# A nanobody against the strand and helix of a UPF0033 domain

The surface covered by this nanobody, on a bacterial UPF0033 domain-containing protein, comprised an exposed β-strand, a neighboring helix and the nonpolar side chains between them, with charged residues around the rim.

Target sequence: MEEKRYVLDLRGEPCPYPVVYSLQVLAELESGALLEILADCPQSFKSVPEEVVKAGYEMVEPPQKIGPTLRFLVRKP

Starting nanobody: QLQLVESGGGLVQAGGSMRLSCAASRNGDIDSVGWHRQAPGKQRELVAKIFPGPPIYADSVKGRFTISRDNTKNTVYLQMNSLKVEDTAVYYCAARVDDDNGKYWGQGTQVTVSS

Folding the sequences together gives this model.
């Protein structure tokens, strides 16, 4: 089974748009897809994982901070 | 009804660049538009897609391909840089319009990357 991996770069987007755009993209991806999300609005570190889990998606790894960049890896079940 | 016309494909050497164009037949609101590709013996895969926010890219093309939109011409572009033999495929433009709930496809344009 081949897992497709996509990148969504939301660095430079003010809160709450990283949540809004992440959910919008996840809704359109196929089941089993992996989405790497990059953001830099500090509230996103908490809000993106909370809202994607609330919507039924899976955090594949704990959220990461890499300098100013926030990184999330999410799977659409 | 929406018709999509791709152009810009052809033969290019590895490491080269090529720009694909996708012109829409009418001036409608397109909710999302993107490029897919199908290599010989492979399934069709999404390459890049424009949403109201920032675009998404397949991991395999991030940093090499750029999708953009010229709203004045109803045209979407895929700029492909640092091309690899693995990028050889038929590239299809696909779009979804506002209330149609359907997806429209172009007929595809062949991109061949030679080493």
């Amino acid at each position: 089974m081949e897992e497709k991996r996509y990148v969504l770069d939301l660095r430079g987007e003010p809160c709450p748009y990283p949540v809004v755009y992440s959910l919008q993209v996840l809704a359109e991806l196929e089941s089993g897809a992996l989405l790497e999300i990059l953001a830099d609005c500090p509230q996103s570190f908490k809000s993106v994982p909370e809202e994607v889990v609330k919507a039924g998606y899976e955090m594949v790894e704990p959220p990461q901070k890499i300098g100013p960049t926030l990184r999330f890896l999410v799977r659409k079940p | 009804q929406l018709q999509l016309v791709e152009s810009g494909g052809g033969l290019v050497q590895a490491g080269g660049s090529m720009r694909l164009s996708c012109a829409a037949s009418r001036n409608g609101d397109i909710d999302s538009v993107g490029w897919h590709r199908q290599a010989p013996g492979k399934q069709r895969e999404l390459v890049a897609k424009i949403f109201p926010g920032p675009p998404i890219y397949a991991d395999s093309v991030k940093g090499r391909f750029t999708i953009s939109r010229d709203n004045t011409k109803n045209t979407v572009y895929l700029q492909m840089n640092s091309l690899k033999v693995e990028d050889t495929a038929v590239y299809y433009c696909a779009a979804r319009v506002d209330d149609d709930n359907g997806k429209y496809w172009g007929q595809g344009t062949q991109v061949t990357v030679s080493s």

Residues are numbered sequentially along each chain, not by an antibody scheme. All structures and effects on binding described here came from computation, and none was measured.

In the starting model, binder Y57 and D59 formed backbone hydrogen bonds with V7 and R5 of the target strand. The binder's CDR2 laid I56 against target L8 and V25, P54 against target L10, E13 and Y21, and F51 along the helix. Salt bridges joined binder K49 and R96 to target E28, and binder E45 to target K4. Each design below was made from, and compared with, the best one so far, called the parent.

## CDR2 and the target helix

The first design, P52→T + A58→W, left predicted binding essentially unchanged and was not kept. Threonine hydrogen-bonded to target Q24, where proline had simply rested. At the other end of CDR2, tryptophan lay against target Y6, which alanine had only grazed, while binder D59 lost touch with target V7. The new contacts brought no net gain.

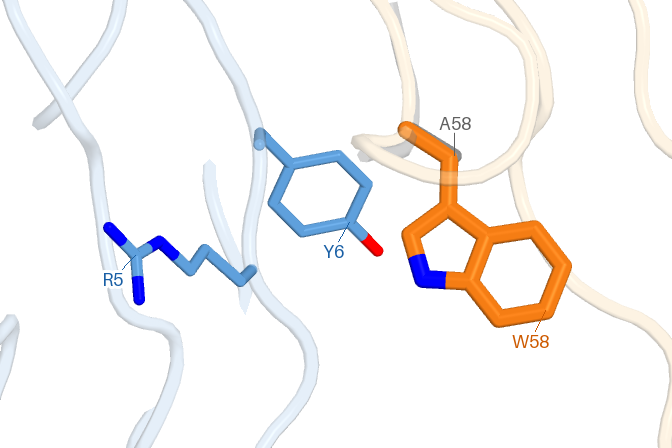
A58→W near target R5 and Y6, with the old side chain in gray, the new one in orange and target residues in blue. Each close-up shows one of several predicted models, with close polar atoms joined by dashes; a bond that most other predictions lack is treated as absent in the text.

P54→G reduced predicted binding. Proline had fitted against target L10, E13 and Y21, where a loop meets the helix, but the glycine design could not be placed reliably. Loss of both nonpolar surface and backbone stiffness was a plausible cause.

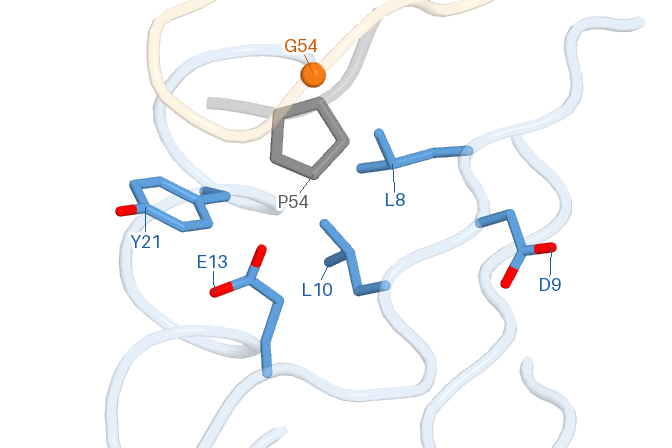
P54→G beside target L10, E13 and Y21.

G53→H was predicted to bind more tightly and became the parent. Glycine had scarcely reached target Y21 and Q24, whereas histidine spread over Y21, V25 and E28 and hydrogen-bonded to E28. Binder F51 and P52 gave up some helix contacts, but the imidazole, with its flat face and polar edge, apparently more than compensated.

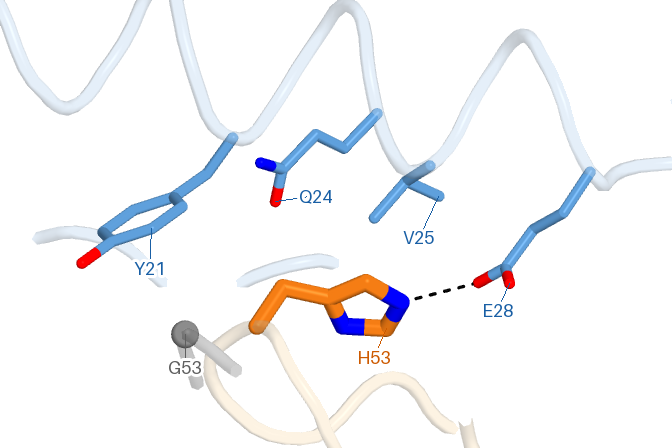
G53→H facing target Y21, Q24, V25 and E28.

The calculation strongly disfavored H53→I + Y57→W. In the parent, these residues had held the target's helix and strand, respectively. Isoleucine could not reproduce histidine's side-chain hydrogen bond, but the design gave no dependable binding geometry, and neither substitution could be blamed alone.

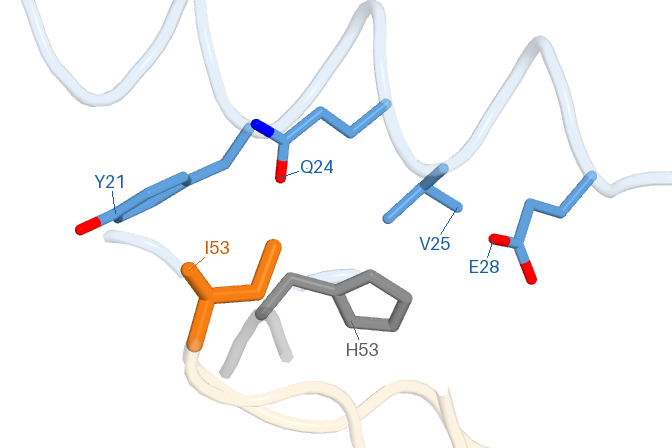
H53→I with target Y21, Q24, V25 and E28.

## The patch at target L10 and Y21

With P54→V + P55→A, predicted binding was about the same, and the parent was retained. Valine kept proline's contacts with target L10 and Y21 and added L8, while binder position 55 stayed at the fringe of the strand. Binder H53 lost its contact with target V25 and its hydrogen bond to E28, roles taken up by binder F51 and S32, respectively.

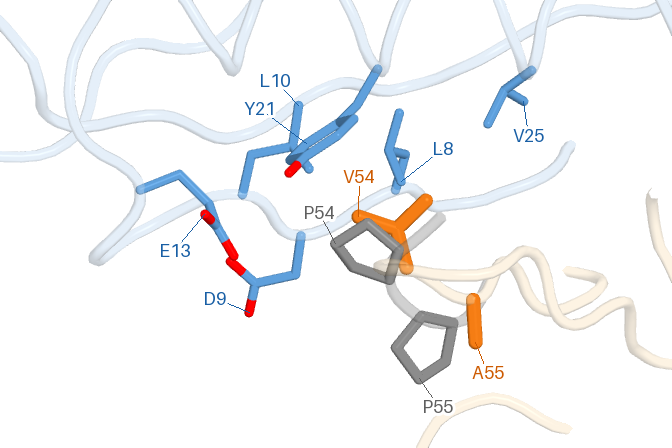
P54→V + P55→A near target L8, D9, L10 and Y21.

P54→V alone was a much poorer predicted binder. Valine again reached target L8, L10 and Y21, and binder H53 again surrendered the same helix contacts. Comparison with the preceding design suggested that alanine at binder position 55 had offset the cost of valine, although the very similar contacts did not show how.

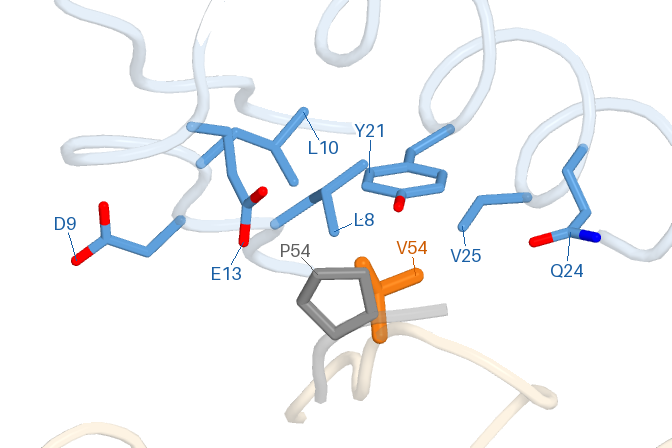
P54→V among target L8, L10, Y21 and V25.

## The strand edge and target E28

Y57→I + A58→S was predicted to diminish binding. Isoleucine preserved the backbone hydrogen bond to target V7, serine lay against target Y6 as alanine did in the parent, and binder K62 gained a salt bridge to target E36. These contacts left the decline unexplained.

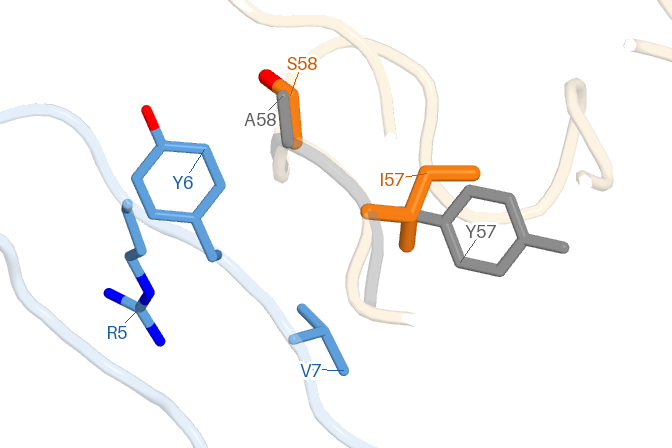
Y57→I + A58→S along target R5, Y6 and V7.

H53→A sharply reduced predicted binding. The methyl group still met target Y21, but histidine's contacts with V25 and E28, including the hydrogen bond, were gone. Binder F51 and R96 recovered contacts on the helix without making up the loss, which suggested that position 53 needed a side chain with more reach.

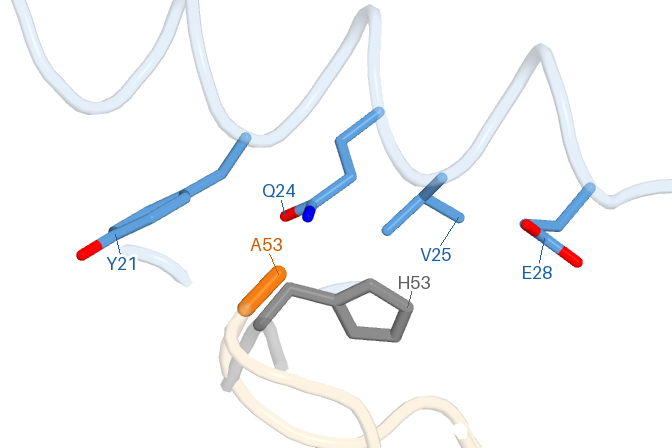
H53→A opposite target Y21, V25 and E28.

K49→A was predicted to bind more weakly. Shortening this CDR2 lysine removed its salt bridge to target E28 and left no lasting contact at the position. The nanobody shifted, bringing its Q43 to target E30 and S31 and breaking the hydrogen bonds from its H53 and Y57. The charge pair thus appeared to help position the whole binder.

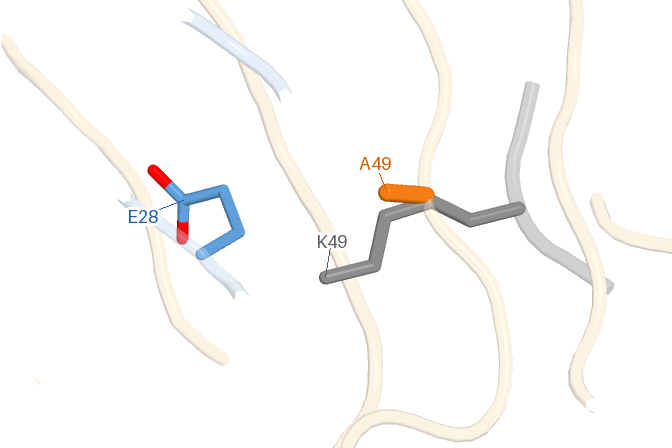
K49→A and target E28.

## The hollow between strand and helix, and its borders

I56→V improved predicted binding and was carried forward alongside H53. Although one carbon smaller, valine retained isoleucine's contacts with target L8 and V25, and binder D59 now rested on target V7. The shorter side chain may have let the binder settle more comfortably against the strand.

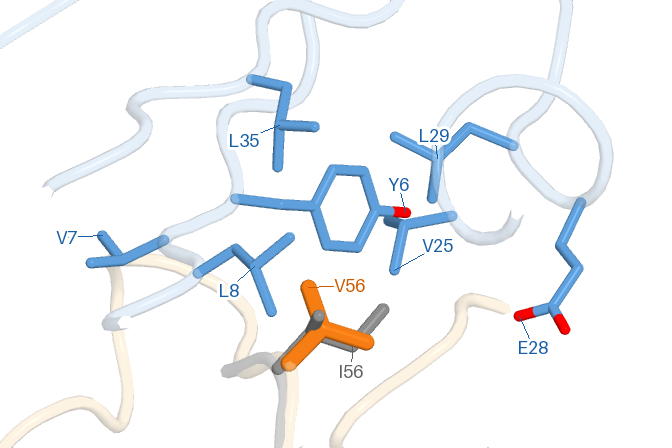
I56→V amid target Y6, L8, V25, L29 and L35.

On this new parent, P54→V was disfavored by the calculation. Valine touched target L10 and E13 but lost proline's contact with Y21. The binder also moved, and its H53 let go of target Y21, V25 and E28. Proline may have been supporting the loop shape that presented histidine to the helix.

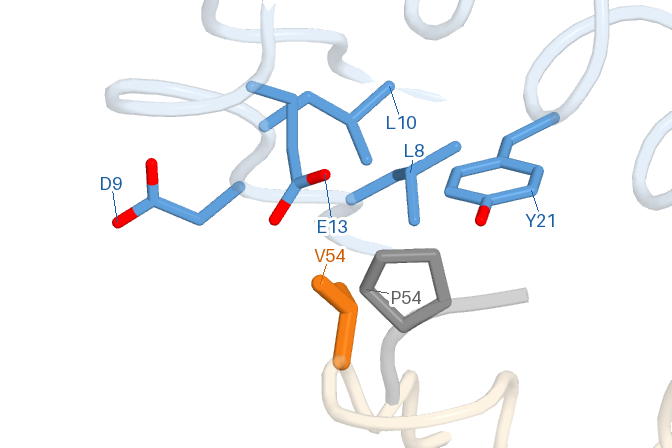
P54→V next to target L10, E13 and Y21.

P54→W + Y57→L gave a far poorer predicted binder. It put a bulky indole where proline had met target L10 and Y21, and also replaced the residue paired with target V7. No trustworthy complex emerged, so crowding at one site could not be distinguished from disruption at the other.

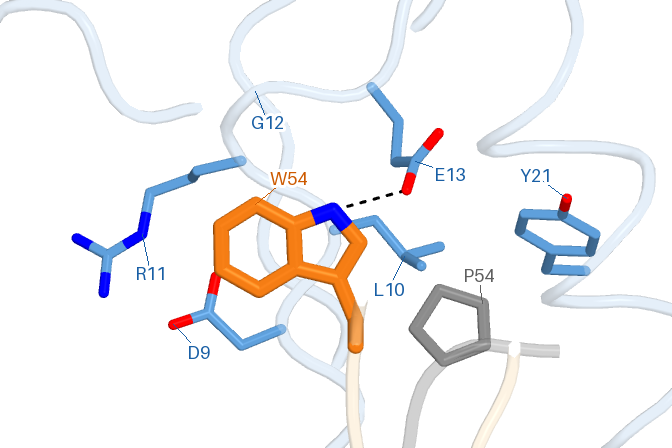
P54→W near target L10, R11, G12, E13 and Y21.

Y57→G greatly diminished predicted binding. The backbone hydrogen bond to target V7 disappeared, and in the displaced complex binder H53 and P54 lost contacts as well. Glycine can form the same bond in principle, so the tyrosine side chain probably served to keep this stretch of backbone in shape for pairing.

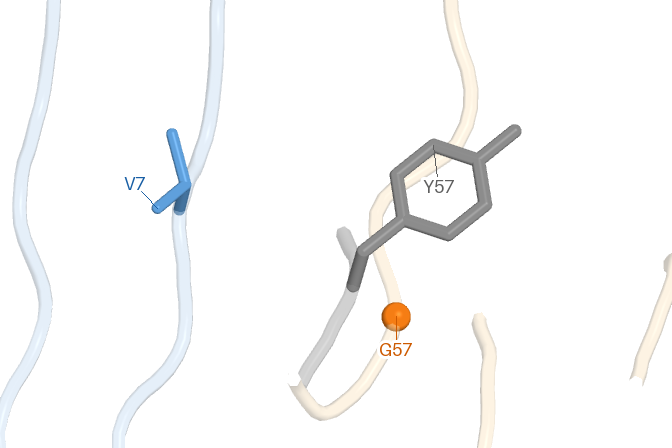
Y57→G beside target V7.

## The CDR2 turn and target Y21

H53→N was predicted to bind much more weakly. Histidine had covered target Y21 and V25 and hydrogen-bonded to E28, whereas asparagine only skimmed Y21 and Q24. Taken with the glycine and alanine results, this implied that the ring's size and shape mattered and that polarity alone was insufficient.

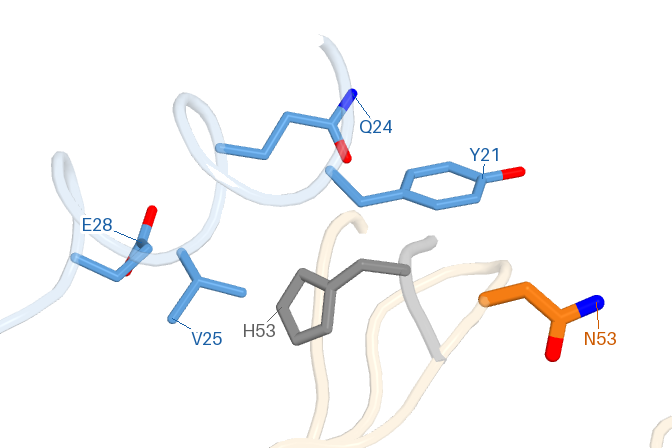
H53→N across from target Y21, Q24, V25 and E28.

P52→D + P54→V was predicted to boost binding and became the parent. Aspartate hydrogen-bonded to target Y21, which the proline at 52 had hardly reached, and valine maintained the contacts with target L10 and Y21. Binder H53 exchanged target V25 and E28 for E13, while binder S32 hydrogen-bonded to E28 and binder F51 gained Q24 and V25.

Valine alone had been disfavored on the same parent, so aspartate made the difference in its presence, perhaps by tethering the turn through a carboxylate well suited to a tyrosine hydroxyl. Aspartate was not tested without valine.

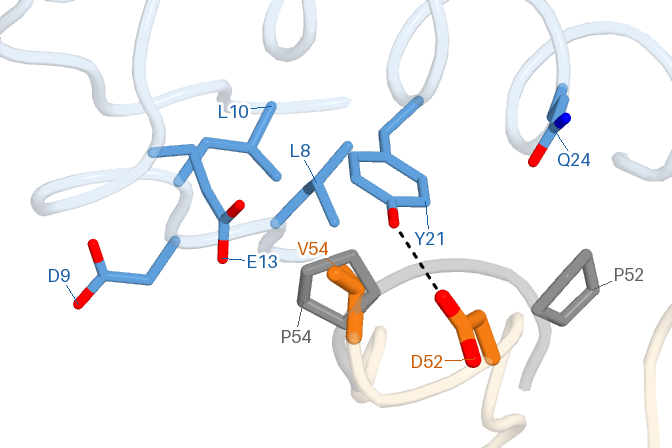
P52→D + P54→V with target L10, E13, Y21 and Q24.

## Around target V25 and E28

Predicted binding was greatly reduced by K49→N + V56→M. Asparagine replaced the salt bridge to target E28 with a hydrogen bond, and methionine extended beyond target L8 and V25 to Y6, L29 and L35. The lost charge, crowding in the hollow, or both could have been responsible.

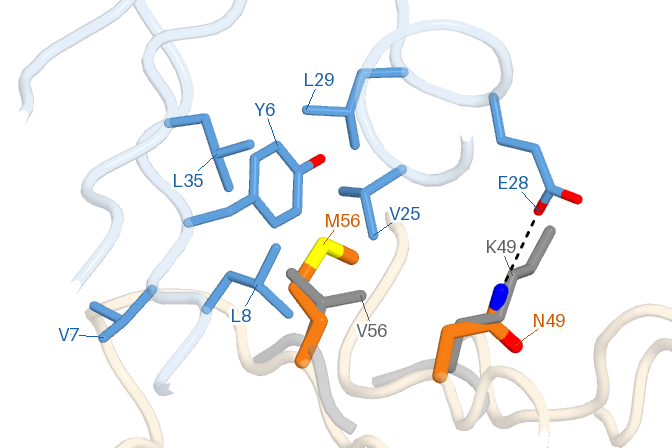
K49→N + V56→M among target Y6, L8, V25, E28, L29 and L35.

D31→S, in CDR1, made no appreciable difference to predicted binding and was not adopted. Neither side chain engaged the target consistently, which probably explained why removing the charge mattered so little.

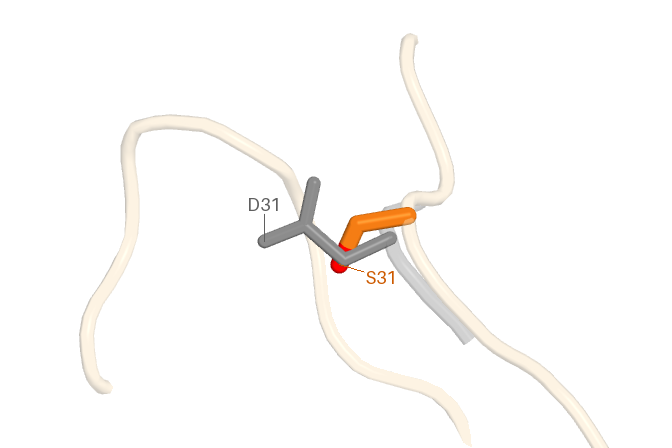
D31→S, with no target residue near enough to be drawn.

F51→W was a poorer predicted binder than the parent. Tryptophan covered target Q24, V25 and E28, as phenylalanine had, and added a hydrogen bond to E28. However, binder D52 lost its bond to target Y21, binder V54 left target L10, and binder D31 approached the like-charged E28. The larger ring seemed to gain its contact at its neighbors' expense.

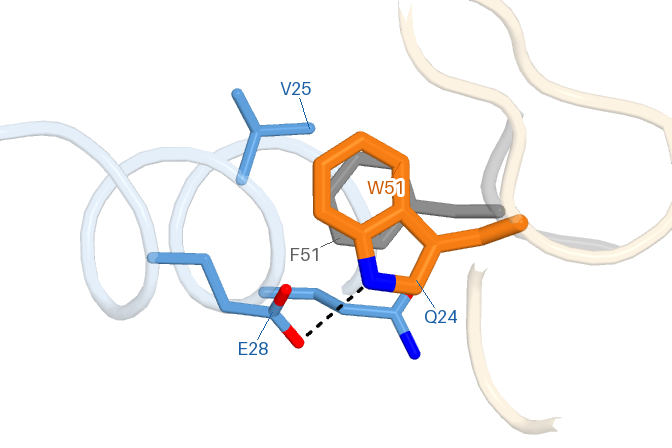
F51→W against target Q24, V25 and E28.

## The interface as a whole

The best design carried P52→D + G53→H + P54→V + I56→V, all in CDR2. It was predicted to bind far more tightly than the starting nanobody, and its interface was modelled with confidence.

Final nanobody: QLQLVESGGGLVQAGGSMRLSCAASRNGDIDSVGWHRQAPGKQRELVAKIFDHVPVYADSVKGRFTISRDNTKNTVYLQMNSLKVEDTAVYYCAARVDDDNGKYWGQGTQVTVSS

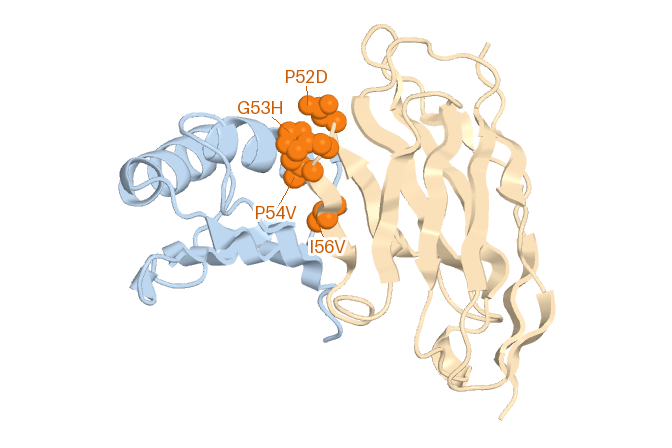
The whole final complex, with the target in pale blue, the binder in pale orange and the side chains that differ from the start as orange spheres.

Along the target strand, the predictions favored backbone pairing through binder Y57 and D59, with tyrosine retained at 57. Binder L46 and A58 lay against target Y6, and binder E45 paired with target K4. Between strand and helix, the preferred side chain was a compact, nonpolar valine at binder position 56. On the helix, the calculation favored phenylalanine at 51, histidine at 53 and a positive lysine at 49, which shared target E28 with binder S32 and R96. At target L10 and Y21, it favored binder V54 together with D52, or otherwise the original proline at 54.

The changes to avoid, by these predictions, were glycine at binder position 54 or 57, a smaller side chain at 53, loss of the charge at 49, a larger ring at 51, and valine at 54 without a supporting substitution nearby. Extra contacts from a bulkier side chain did not in themselves make a better predicted binder.